# Recognizing a glutaredoxin surface with a three-helix minibinder

The target is a glutaredoxin domain-containing protein from Pentapetalae. Glutaredoxins are small proteins that use cysteine chemistry in redox reactions.

Target sequence: MASSVAINSEPPTSSSSSKAVKELENPYEMVRQMASSNAVVLFSMSGCCMCTVAKRLLFGLGVGPTIIEVDHHSSGPDIQAVLFQISSDGQQPVPAIFVGGKFLGGIETLMACHINGTLVPLLKDAGALWL

The binder is a 64-residue minibinder.

Starting design: DDDDYLRIILYLILDIIDEDDNYEGFLKYLYKLAKKYPKKRRAIEEAIREIKRKIEEKKEEKKN

The two are predicted to dock like this:
Amino acid sequence: MASSVAINSEPPTSSSSSKAVKELENPYEMVRQMASSNAVVLFSMSGCCMCTVAKRLLFGLGVGPTIIEVDHHSSGPDIQAVLFQISSDGQQPVPAIFVGGKFLGGIETLMACHINGTLVPLLKDAGALWL
Amino acid sequence: DDDDYLRIILYLILDIIDEDDNYEGFLKYLYKLAKKYPKKRRAIEEAIREIKRKIEEKKEEKKN
Repeated sequence: MASSVAINSEPPTSSSSSKAVKELENPYEMVRQMASSNAVVLFSMSGCCMCTVAKRLLFGLGVGPTIIEVDHHSSGPDIQAVLFQISSDGQQPVPAIFVGGKFLGGIETLMACHINGTLVPLLKDAGALWL
Repeated sequence: DDDDYLRIILYLILDIIDEDDNYEGFLKYLYKLAKKYPKKRRAIEEAIREIKRKIEEKKEEKKN
């Protein structure tokens, strides 16, 4: 026998809203807005060791990125799906680094830019480095 | 010269594990890395051994 009490607390629609509740800005637009919120944005997950490597590298350069923990975010599944799609590799959604609102890449691209000397100029152009 | 990516990433990992005890996550990554770069397997396995040694040290400290 189902509890009839639950009938009176009929929740509206909104919970699975990510689909089409308000023809909502698609998840790409949501990620773009989050990525544009600061000069450097790092999408991360708890327990992600390569996210820790990315943080350590950026902090070592004097950059404090805005960190979005996808697994703790209410829209986490939508964010993750977008990160999978914009990653040309498609293997790992995190770490995902955005500089100046533009997708830079994951740990391999971050390291490559560091090694070839283009990372610091990119960070300066985005206003992430003052010195 | 050597692959700068591997040298730097291994250095960062070994530096991180002095403060972060997510050893299993780093081991999993390093095993994948050894498969991807078989010519550098020896250097990667040295990092794996160092992490395993720290795991053993942590177990000894926990007993005390």

Every structure and every outcome described here is computed, not measured: each mutant is ranked by how well its interface scores in a predicted structure. Whether any of these designs really binds is unknown.

In the starting pose, helix 1 of the binder does most of the work. Near its beginning, Asp4, Tyr5, Ile8 and Ile9 lie against the target's Met111 and Ile115, with Asp4 touching only Ile115 and Ile9 only Met111. Further along, the binder's Leu12 and Ile16 cover the target's Val53 and Arg56, and Ile16 also meets Thr52. Binder residues Asp15 and Glu19 form salt bridges with the target's Arg56. In the loop that follows, the side chain of Asn22 hydrogen-bonds to the backbone of the target's Gly47. Helix 2 adds Phe26, against the target's Cys49 and Met50, and Tyr29, against Met50.

Each mutant below is compared with the current lead, which changes only when a mutant ranks better.

## 1. Positions 5, 12 and 26

The first mutant carries three substitutions: tyrosine 5 to arginine, leucine 12 to isoleucine and phenylalanine 26 to tyrosine. It ranks better than the starting design and becomes the current lead, with all three carried forward. Tyr5 rested on the target's Met111 and Ile115. Arg5 instead lies along His114, Ile115 and Gly117, its side chain hydrogen-bonding to the backbone of His114 and Ile115 while its own backbone bonds to His114. Ile12 trades Val53 for Leu57 and keeps Arg56; Tyr26 adds Val53 to Cys49 and Met50. The whole pose shifts, and the binder's Lys32 gains a salt bridge with the target's Glu108, while Asn22 loses its hydrogen bond. Arginine's long, polar side chain probably suits the exposed backbone, but the three substitutions cannot be separated.

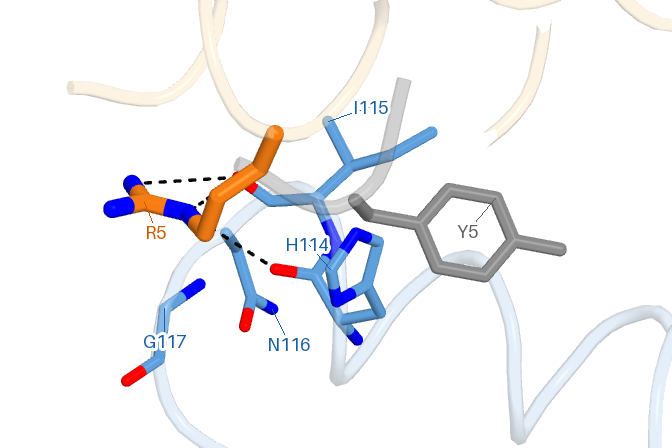
Tyrosine 5 to arginine, with the old binder laid onto the new pose: old side chain gray, new one orange, and the target's His114, Ile115, Asn116 and Gly117 blue. Each close-up shows one of several predicted models, with close polar atoms joined by dashes; a bond that most other predictions lack is treated as absent in the text.

## 2. Positions 6 and 29

Here leucine 6 becomes alanine and tyrosine 29 becomes methionine. Predicted affinity is far lower, and the lead stands. Residue 6 makes only slight contact with the target's Ile115 in either form. Met29 keeps Tyr29's contact with Met50 and adds Met111. Elsewhere, the binder's Arg5 loses its hydrogen bond to the backbone of Ile115, and Glu19 loses its salt bridge with Arg56, although Leu33 gains Met111 and Ala112. This mixed picture does not account for so large a predicted loss.

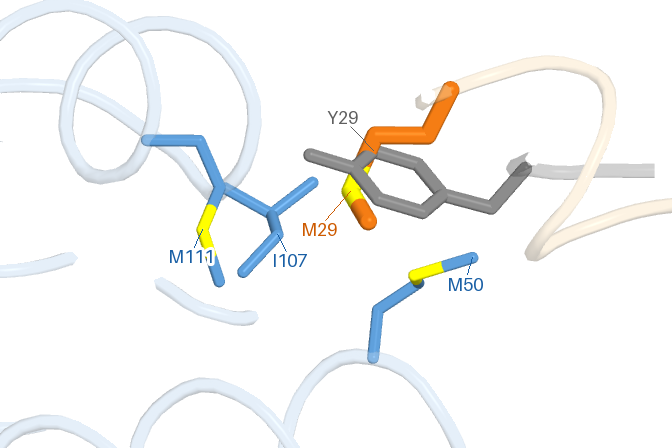
Tyrosine 29 to methionine, beside the target's Met50, Ile107 and Met111.

## 3. Positions 5 and 33

This mutant combines arginine 5 to lysine with leucine 33 to methionine. It ranks far worse than the lead, which is kept. Lys5 retains the backbone hydrogen bond to the target's His114 and the packing against His114 and Ile115, but both side-chain hydrogen bonds and the contact with Gly117 disappear. Leu33 only grazes Ile115 beforehand, and Met33 has no lasting contact. Positive charge alone may therefore not replace arginine's hydrogen bonding, though the second substitution could contribute.

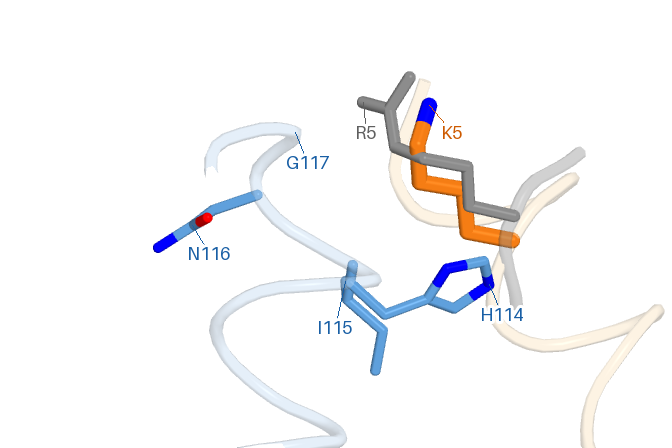
Arginine 5 to lysine, beside the target's His114, Ile115, Asn116 and Gly117.

## 4. Positions 5 and 29

Arginine 5 to tyrosine is paired with tyrosine 29 to methionine. The result is a large predicted loss, and the lead is unchanged. Tyr5 still covers the target's His114, Ile115 and Gly117 and keeps the backbone hydrogen bond to His114. What goes missing is the pair of side-chain hydrogen bonds, which suggests that packing alone is not enough here. Met29 touches Met50 and now Val53, while the binder's Tyr26 gives up Met50. Either substitution might carry the loss.

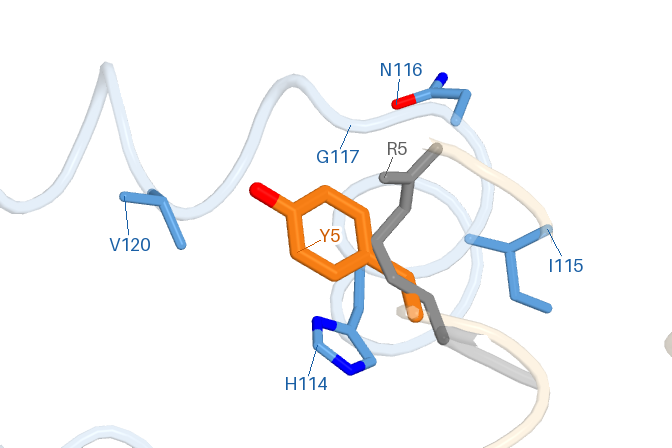
Arginine 5 to tyrosine, beside the target's His114, Ile115, Asn116, Gly117 and Val120.

## 5. Positions 12 and 29

The substitutions are isoleucine 12 to leucine and tyrosine 29 to phenylalanine. Predicted affinity is essentially unchanged, so the lead is retained. Leu12 meets the same target residues as Ile12, Arg56 and Leu57. Phe29 stays on Met50 and adds Met111. Leucine and isoleucine are equally greasy and the same size, which probably makes them interchangeable here, although two small opposing effects could also cancel.

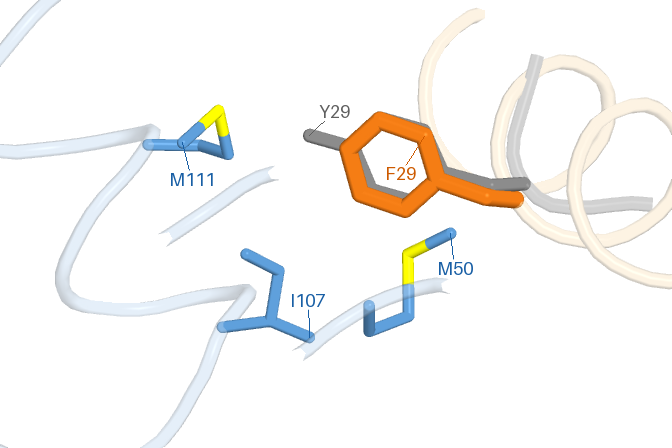
Tyrosine 29 to phenylalanine, beside the target's Met50, Ile107 and Met111.

## 6. Positions 9 and 13

Two isoleucines, at positions 9 and 13, are changed to leucine. This mutant ranks far worse, and neither substitution is kept. Ile9 touches the target's Met111, His114 and Ile115; Leu9 loses His114. Leu13, by contrast, settles firmly against Val53, where Ile13 made only slight contact. The binder's Asp2 also loses Ile115. These modest changes do not explain the size of the drop, nor do they show which leucine matters more.

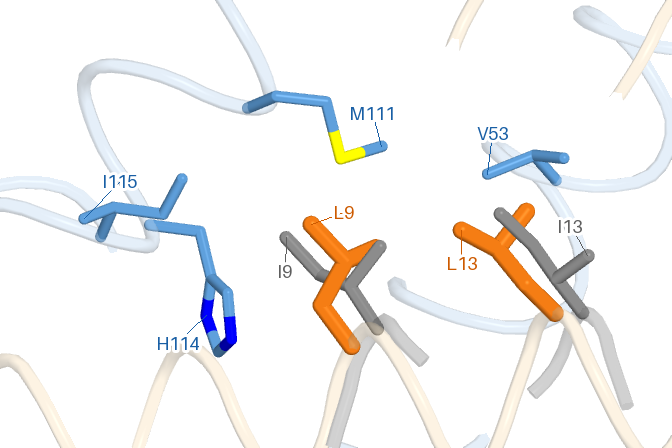
Isoleucines 9 and 13 to leucine, beside the target's Val53, Met111, His114 and Ile115.

## 7. Positions 5 and 26

Arginine 5 to asparagine is made together with tyrosine 26 to phenylalanine. A large predicted loss follows, leaving the lead in place. Asn5 still hydrogen-bonds to the target's His114 through its own backbone, and its side chain still reaches that residue's backbone, but it loses the bond to Ile115 and the contact with Gly117. Phe26 keeps all of Tyr26's contacts: Cys49, Met50 and Val53. Asparagine is polar but much shorter than arginine, which may limit its reach; the contribution of position 26 remains open.

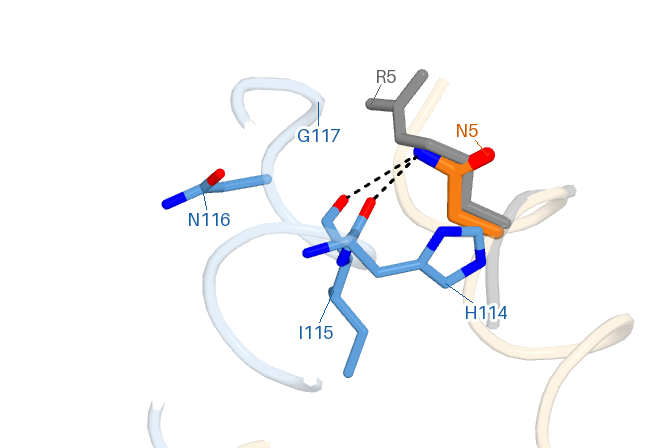
Arginine 5 to asparagine, beside the target's His114, Ile115, Asn116 and Gly117.

## 8. Positions 13 and 29

The next mutant has isoleucine 13 to phenylalanine and tyrosine 29 to methionine. It ranks better and replaces the current lead, so Phe13 and Met29 both go forward. Ile13 scarcely met the target's Val53, whereas Phe13 covers Met50, Val53 and Met111. Met29 keeps Met50 and adds Glu108 and Met111. The binder's Ile12 also gains Val53, and Leu33 gains Met111. Phenylalanine's larger hydrophobic surface plausibly suits this nonpolar patch. Met29 has already appeared in two mutants that ranked far worse, so its own share of the gain is unclear.

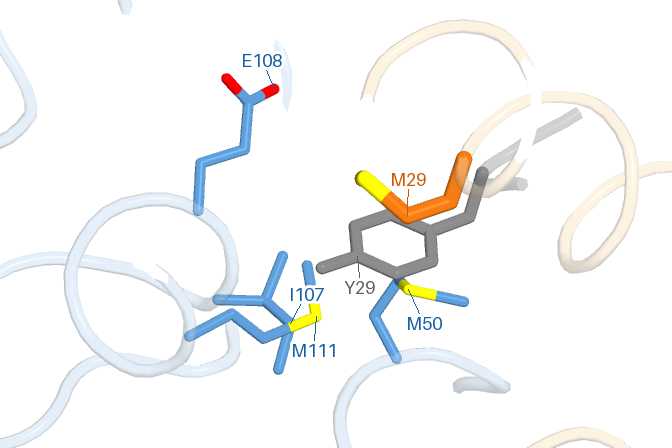
Tyrosine 29 to methionine, beside the target's Met50, Ile107, Glu108 and Met111.

## 9. Positions 16, 32 and 33

Three substitutions come together: isoleucine 16 to methionine, lysine 32 to arginine and leucine 33 to alanine. Predicted affinity falls far below that of the lead, which remains. Met16 exchanges the target's Val53 for Cys49 while keeping Thr52 and Arg56. Arg32 preserves both the salt bridge and the packing with Glu108. Ala33 loses Met111, probably because its side chain is too small. The binder's Arg5 also loses both side-chain hydrogen bonds, so the damage cannot be pinned to one position.

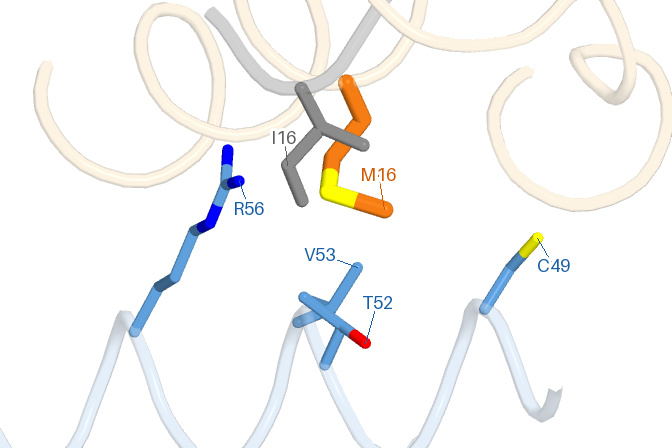
Isoleucine 16 to methionine, beside the target's Cys49, Thr52, Val53 and Arg56.

## 10. Positions 2 and 33

Aspartate 2 becomes serine and leucine 33 becomes asparagine. The mutant ranks far worse and is not adopted. In the lead, Asp2 sits against the target's Ile115 and Leu33 against Met111. The mutant's modelled placement is too uncertain for its new contacts to be read. Replacing a hydrophobic leucine with polar asparagine beside Met111 is a plausible cause, but Ser2 may also contribute.

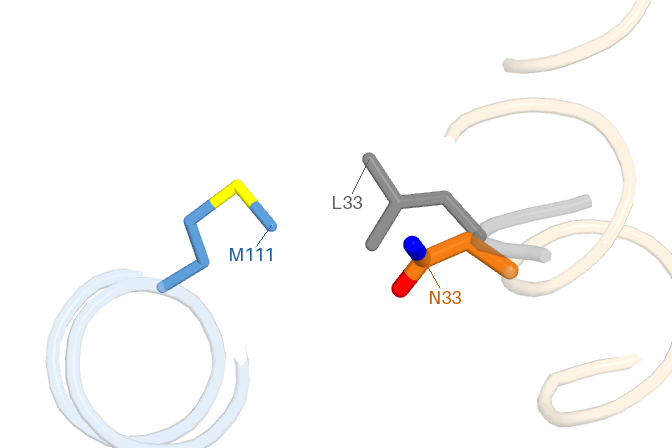
Leucine 33 to asparagine, with the mutant laid onto the current lead's pose beside the target's Met111.

## 11. Positions 9 and 25

This mutant joins isoleucine 9 to threonine with glycine 25 to arginine. The predicted loss is large, and the lead holds. Ile9 spans the target's Met111, His114 and Ile115, but Thr9 merely brushes His114. Position 25 makes only faint contact either way, first with Cys49 and Met50, then with Met50 and Gln92. The binder's Ile12 also loses Val53. Threonine is smaller and more polar than isoleucine, a likely handicap on this greasy surface, though Arg25 is not cleared.

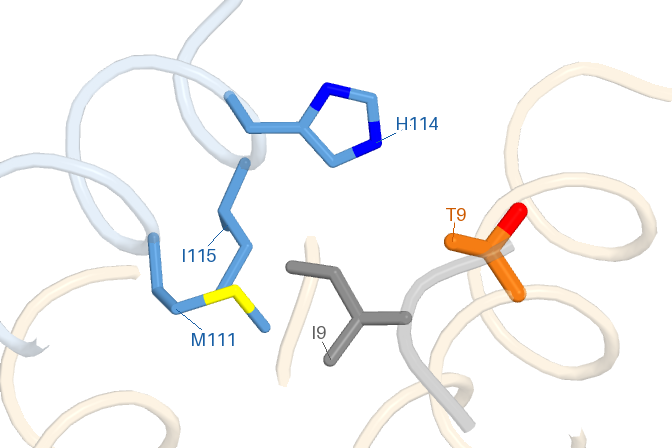
Isoleucine 9 to threonine, beside the target's Met111, His114 and Ile115.

## 12. Positions 2, 12 and 13

The substitutions are aspartate 2 to glutamate, isoleucine 12 to lysine and phenylalanine 13 to histidine. Together they rank far worse, and none is carried forward. Glu2 loses the target's Ile115. Ile12 covered Val53, Arg56 and Leu57; Lys12 keeps only a hydrogen bond from its own backbone to Arg56. His13 retains Val53 but not Met50 or Met111. The pose shifts, and the binder's Arg5 loses its contacts with His114. Placing positively charged lysine near the target's Arg56 is probably unfavorable, but the three effects are entangled.

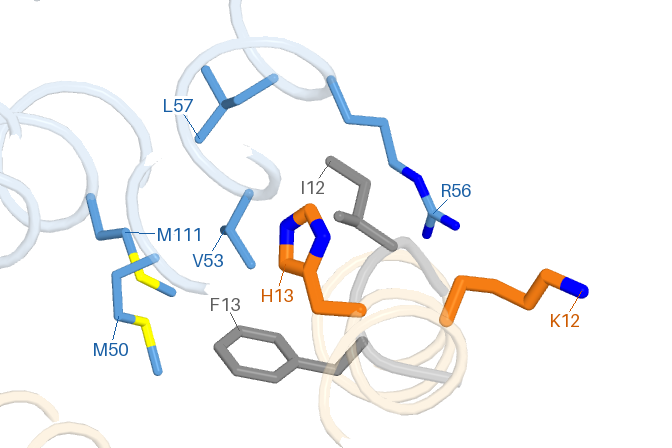
Isoleucine 12 to lysine and phenylalanine 13 to histidine, beside the target's Met50, Val53, Arg56, Leu57 and Met111.

## 13. Positions 16, 20 and 40

Isoleucine 16 to tyrosine, aspartate 20 to proline and lysine 40 to glutamate are tested as a set. Predicted affinity is far lower, and the lead does not change. Tyr16 gains a side-chain hydrogen bond to the backbone of the target's Cys49 and keeps Val53, but loses Thr52 and Arg56. Pro20 gives up a faint contact with Cys49, while Glu40 improves on Lys40 by resting on Ile115 and Asn116. Away from these sites, the binder's Ile9 loses Met111. Tyrosine may simply be too bulky at position 16, though the set does not isolate it.

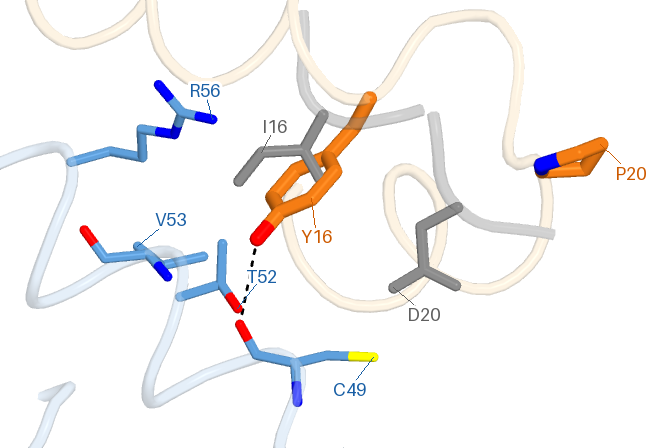
Isoleucine 16 to tyrosine and aspartate 20 to proline, beside the target's Cys49, Thr52, Val53 and Arg56.

## 14. Positions 33 and 37

Leucine 33 to asparagine returns, now with tyrosine 37 to valine. Again the mutant ranks far worse, and the lead survives. Leu33 and Tyr37 normally rest on the target's Met111 and Ile115, respectively. As in the earlier Asn33 mutant, the model gives no dependable placement from which to read new contacts. A polar residue at position 33 is a reasonable suspect, but Val37 also removes an aromatic ring.

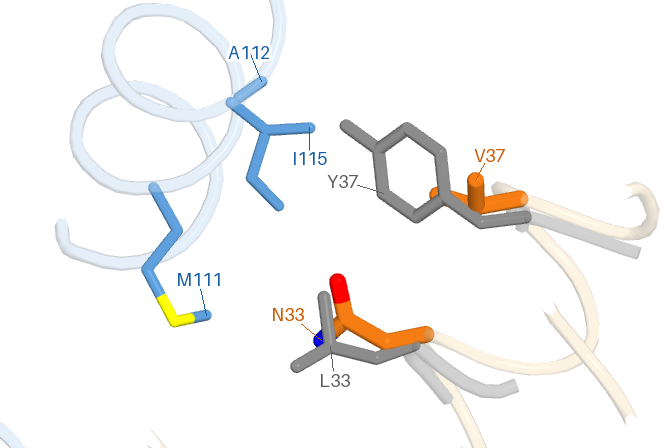
Leucine 33 to asparagine and tyrosine 37 to valine, with the mutant laid onto the current lead's pose beside the target's Met111, Ala112 and Ile115.

## 15. Positions 14 and 25

Leucine 14 to isoleucine is combined with glycine 25 to proline. The mutant ranks better and becomes the current lead, bringing Ile14 and Pro25 with it. Residue 14 has no lasting contact with the target before or after, so the interface says nothing about its role. Gly25 only skims the target's Cys49 and Met50, whereas Pro25 packs properly against Cys49. Proline's extra nonpolar surface may help, but the gain belongs to the pair.

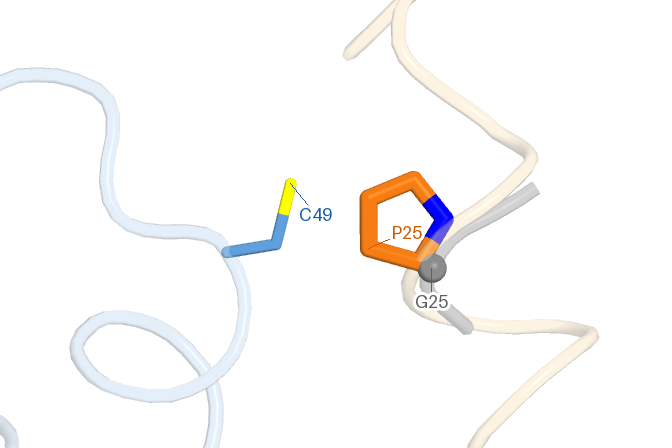
Glycine 25 to proline, beside the target's Cys49.

## 16. Positions 36 and 37

Lysine 36 becomes alanine and tyrosine 37 becomes phenylalanine. There is no meaningful change in predicted affinity, and the lead is kept. Ala36 loses Lys36's light contact with the target's Glu108 and Ala112. Phe37 stays on Ile115 and adds Ala112, and the binder's Leu33 also reaches Ile115. Because phenylalanine retains the aromatic ring, tyrosine's hydroxyl is probably not essential here, unless the two substitutions offset each other.

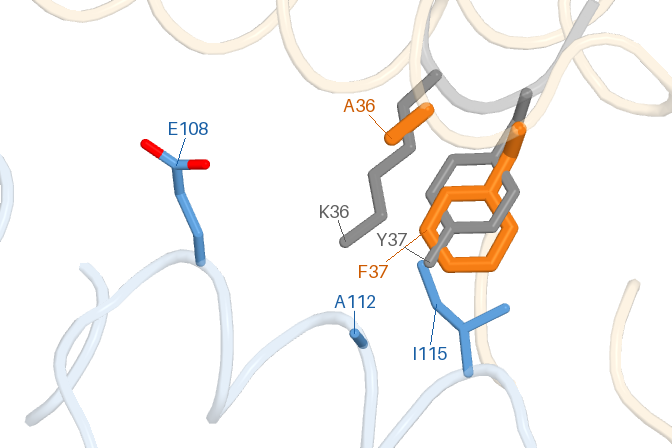
Lysine 36 to alanine and tyrosine 37 to phenylalanine, beside the target's Glu108, Ala112 and Ile115.

## 17. Positions 5 and 26

Arginine 5 to isoleucine accompanies tyrosine 26 to arginine. The mutant ranks far worse, and the lead stays as it was. Ile5 keeps only the target's Ile115, losing every hydrogen bond made by Arg5 as well as the contacts with His114 and Gly117. Arg26 preserves Tyr26's contacts with Cys49, Met50 and Val53, and adds a side-chain hydrogen bond to the backbone of Cys49. The binder's Phe13 loses Met50. An isoleucine side chain cannot form hydrogen bonds, which probably hurts at position 5, although Arg26 may also cost something.

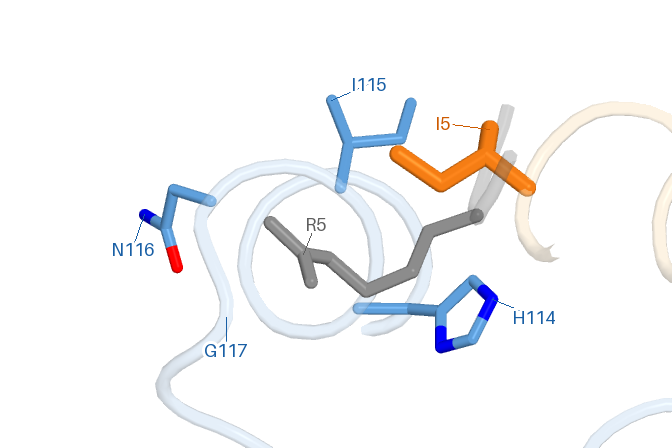
Arginine 5 to isoleucine, beside the target's His114, Ile115, Asn116 and Gly117.

## 18. Positions 32 and 58

Lysines 32 and 58 are both changed to arginine. Predicted affinity stays about level, and the lead is not replaced. Arg32 keeps the salt bridge with the target's Glu108 but not the packing against it. Residue 58, on helix 3, has no lasting target contact in either form. Since lysine and arginine are both positively charged, either can probably serve opposite Glu108.

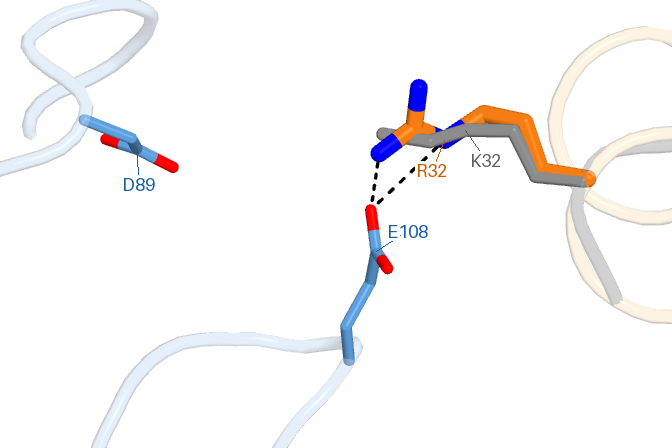
Lysine 32 to arginine, beside the target's Asp89 and Glu108.

## The best design and its interface

The overall best is the mutant that introduced Ile14 and Pro25. It also carries Arg5, Ile12, Phe13, Tyr26 and Met29, and it ranks far better than the starting design, with a confidently modelled interface.

Best design: DDDDRLRIILYIFIDIIDEDDNYEPYLKMLYKLAKKYPKKRRAIEEAIREIKRKIEEKKEEKKN

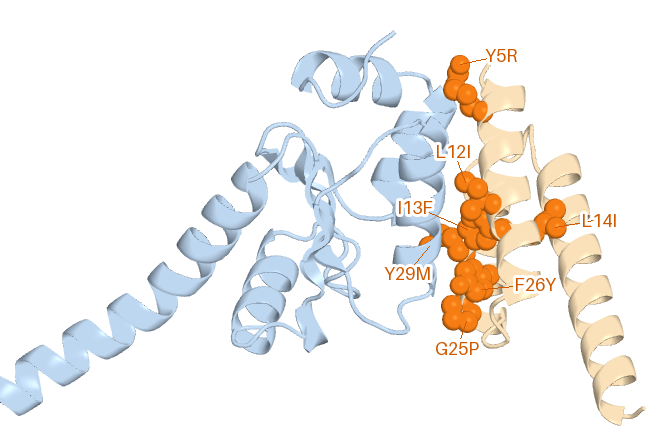
The whole complex, with the target pale blue, the binder pale orange, and side chains that differ from the starting design shown as orange spheres.

## What this target wants from a binder

The predictions favor arginine at binder position 5, where its side chain bonds to the backbone of the target's His114 and Ile115. Lysine, tyrosine, asparagine and isoleucine all accompany large predicted losses there, though never as lone substitutions.

Along helix 1, the predictions favor hydrophobic side chains facing the target's Met50, Val53, Leu57, Met111 and Ile115. Isoleucine is the safer choice at positions 9 and 16. Position 12 seems to accept isoleucine or leucine, while lysine there is best avoided. Phenylalanine at position 13 arrives with a predicted gain; histidine and leucine appear only in mutants that rank far worse.

On helix 2, leucine suits position 33 against Met111, and asparagine there is a poor bet. An aromatic residue looks sensible at position 26. Position 29 is more permissive: phenylalanine is tolerated in place of tyrosine, and methionine's fate varies with its partners. Proline at position 25 is promising beside Cys49. A positive charge at position 32 suits Glu108, and Glu19 offers the matching negative charge to Arg56, although position 19 is never varied. In the loop after helix 2, position 37 accepts tyrosine or phenylalanine against Ile115.

Most of these substitutions were tested in company, so each preference is a predicted tendency rather than an isolated effect.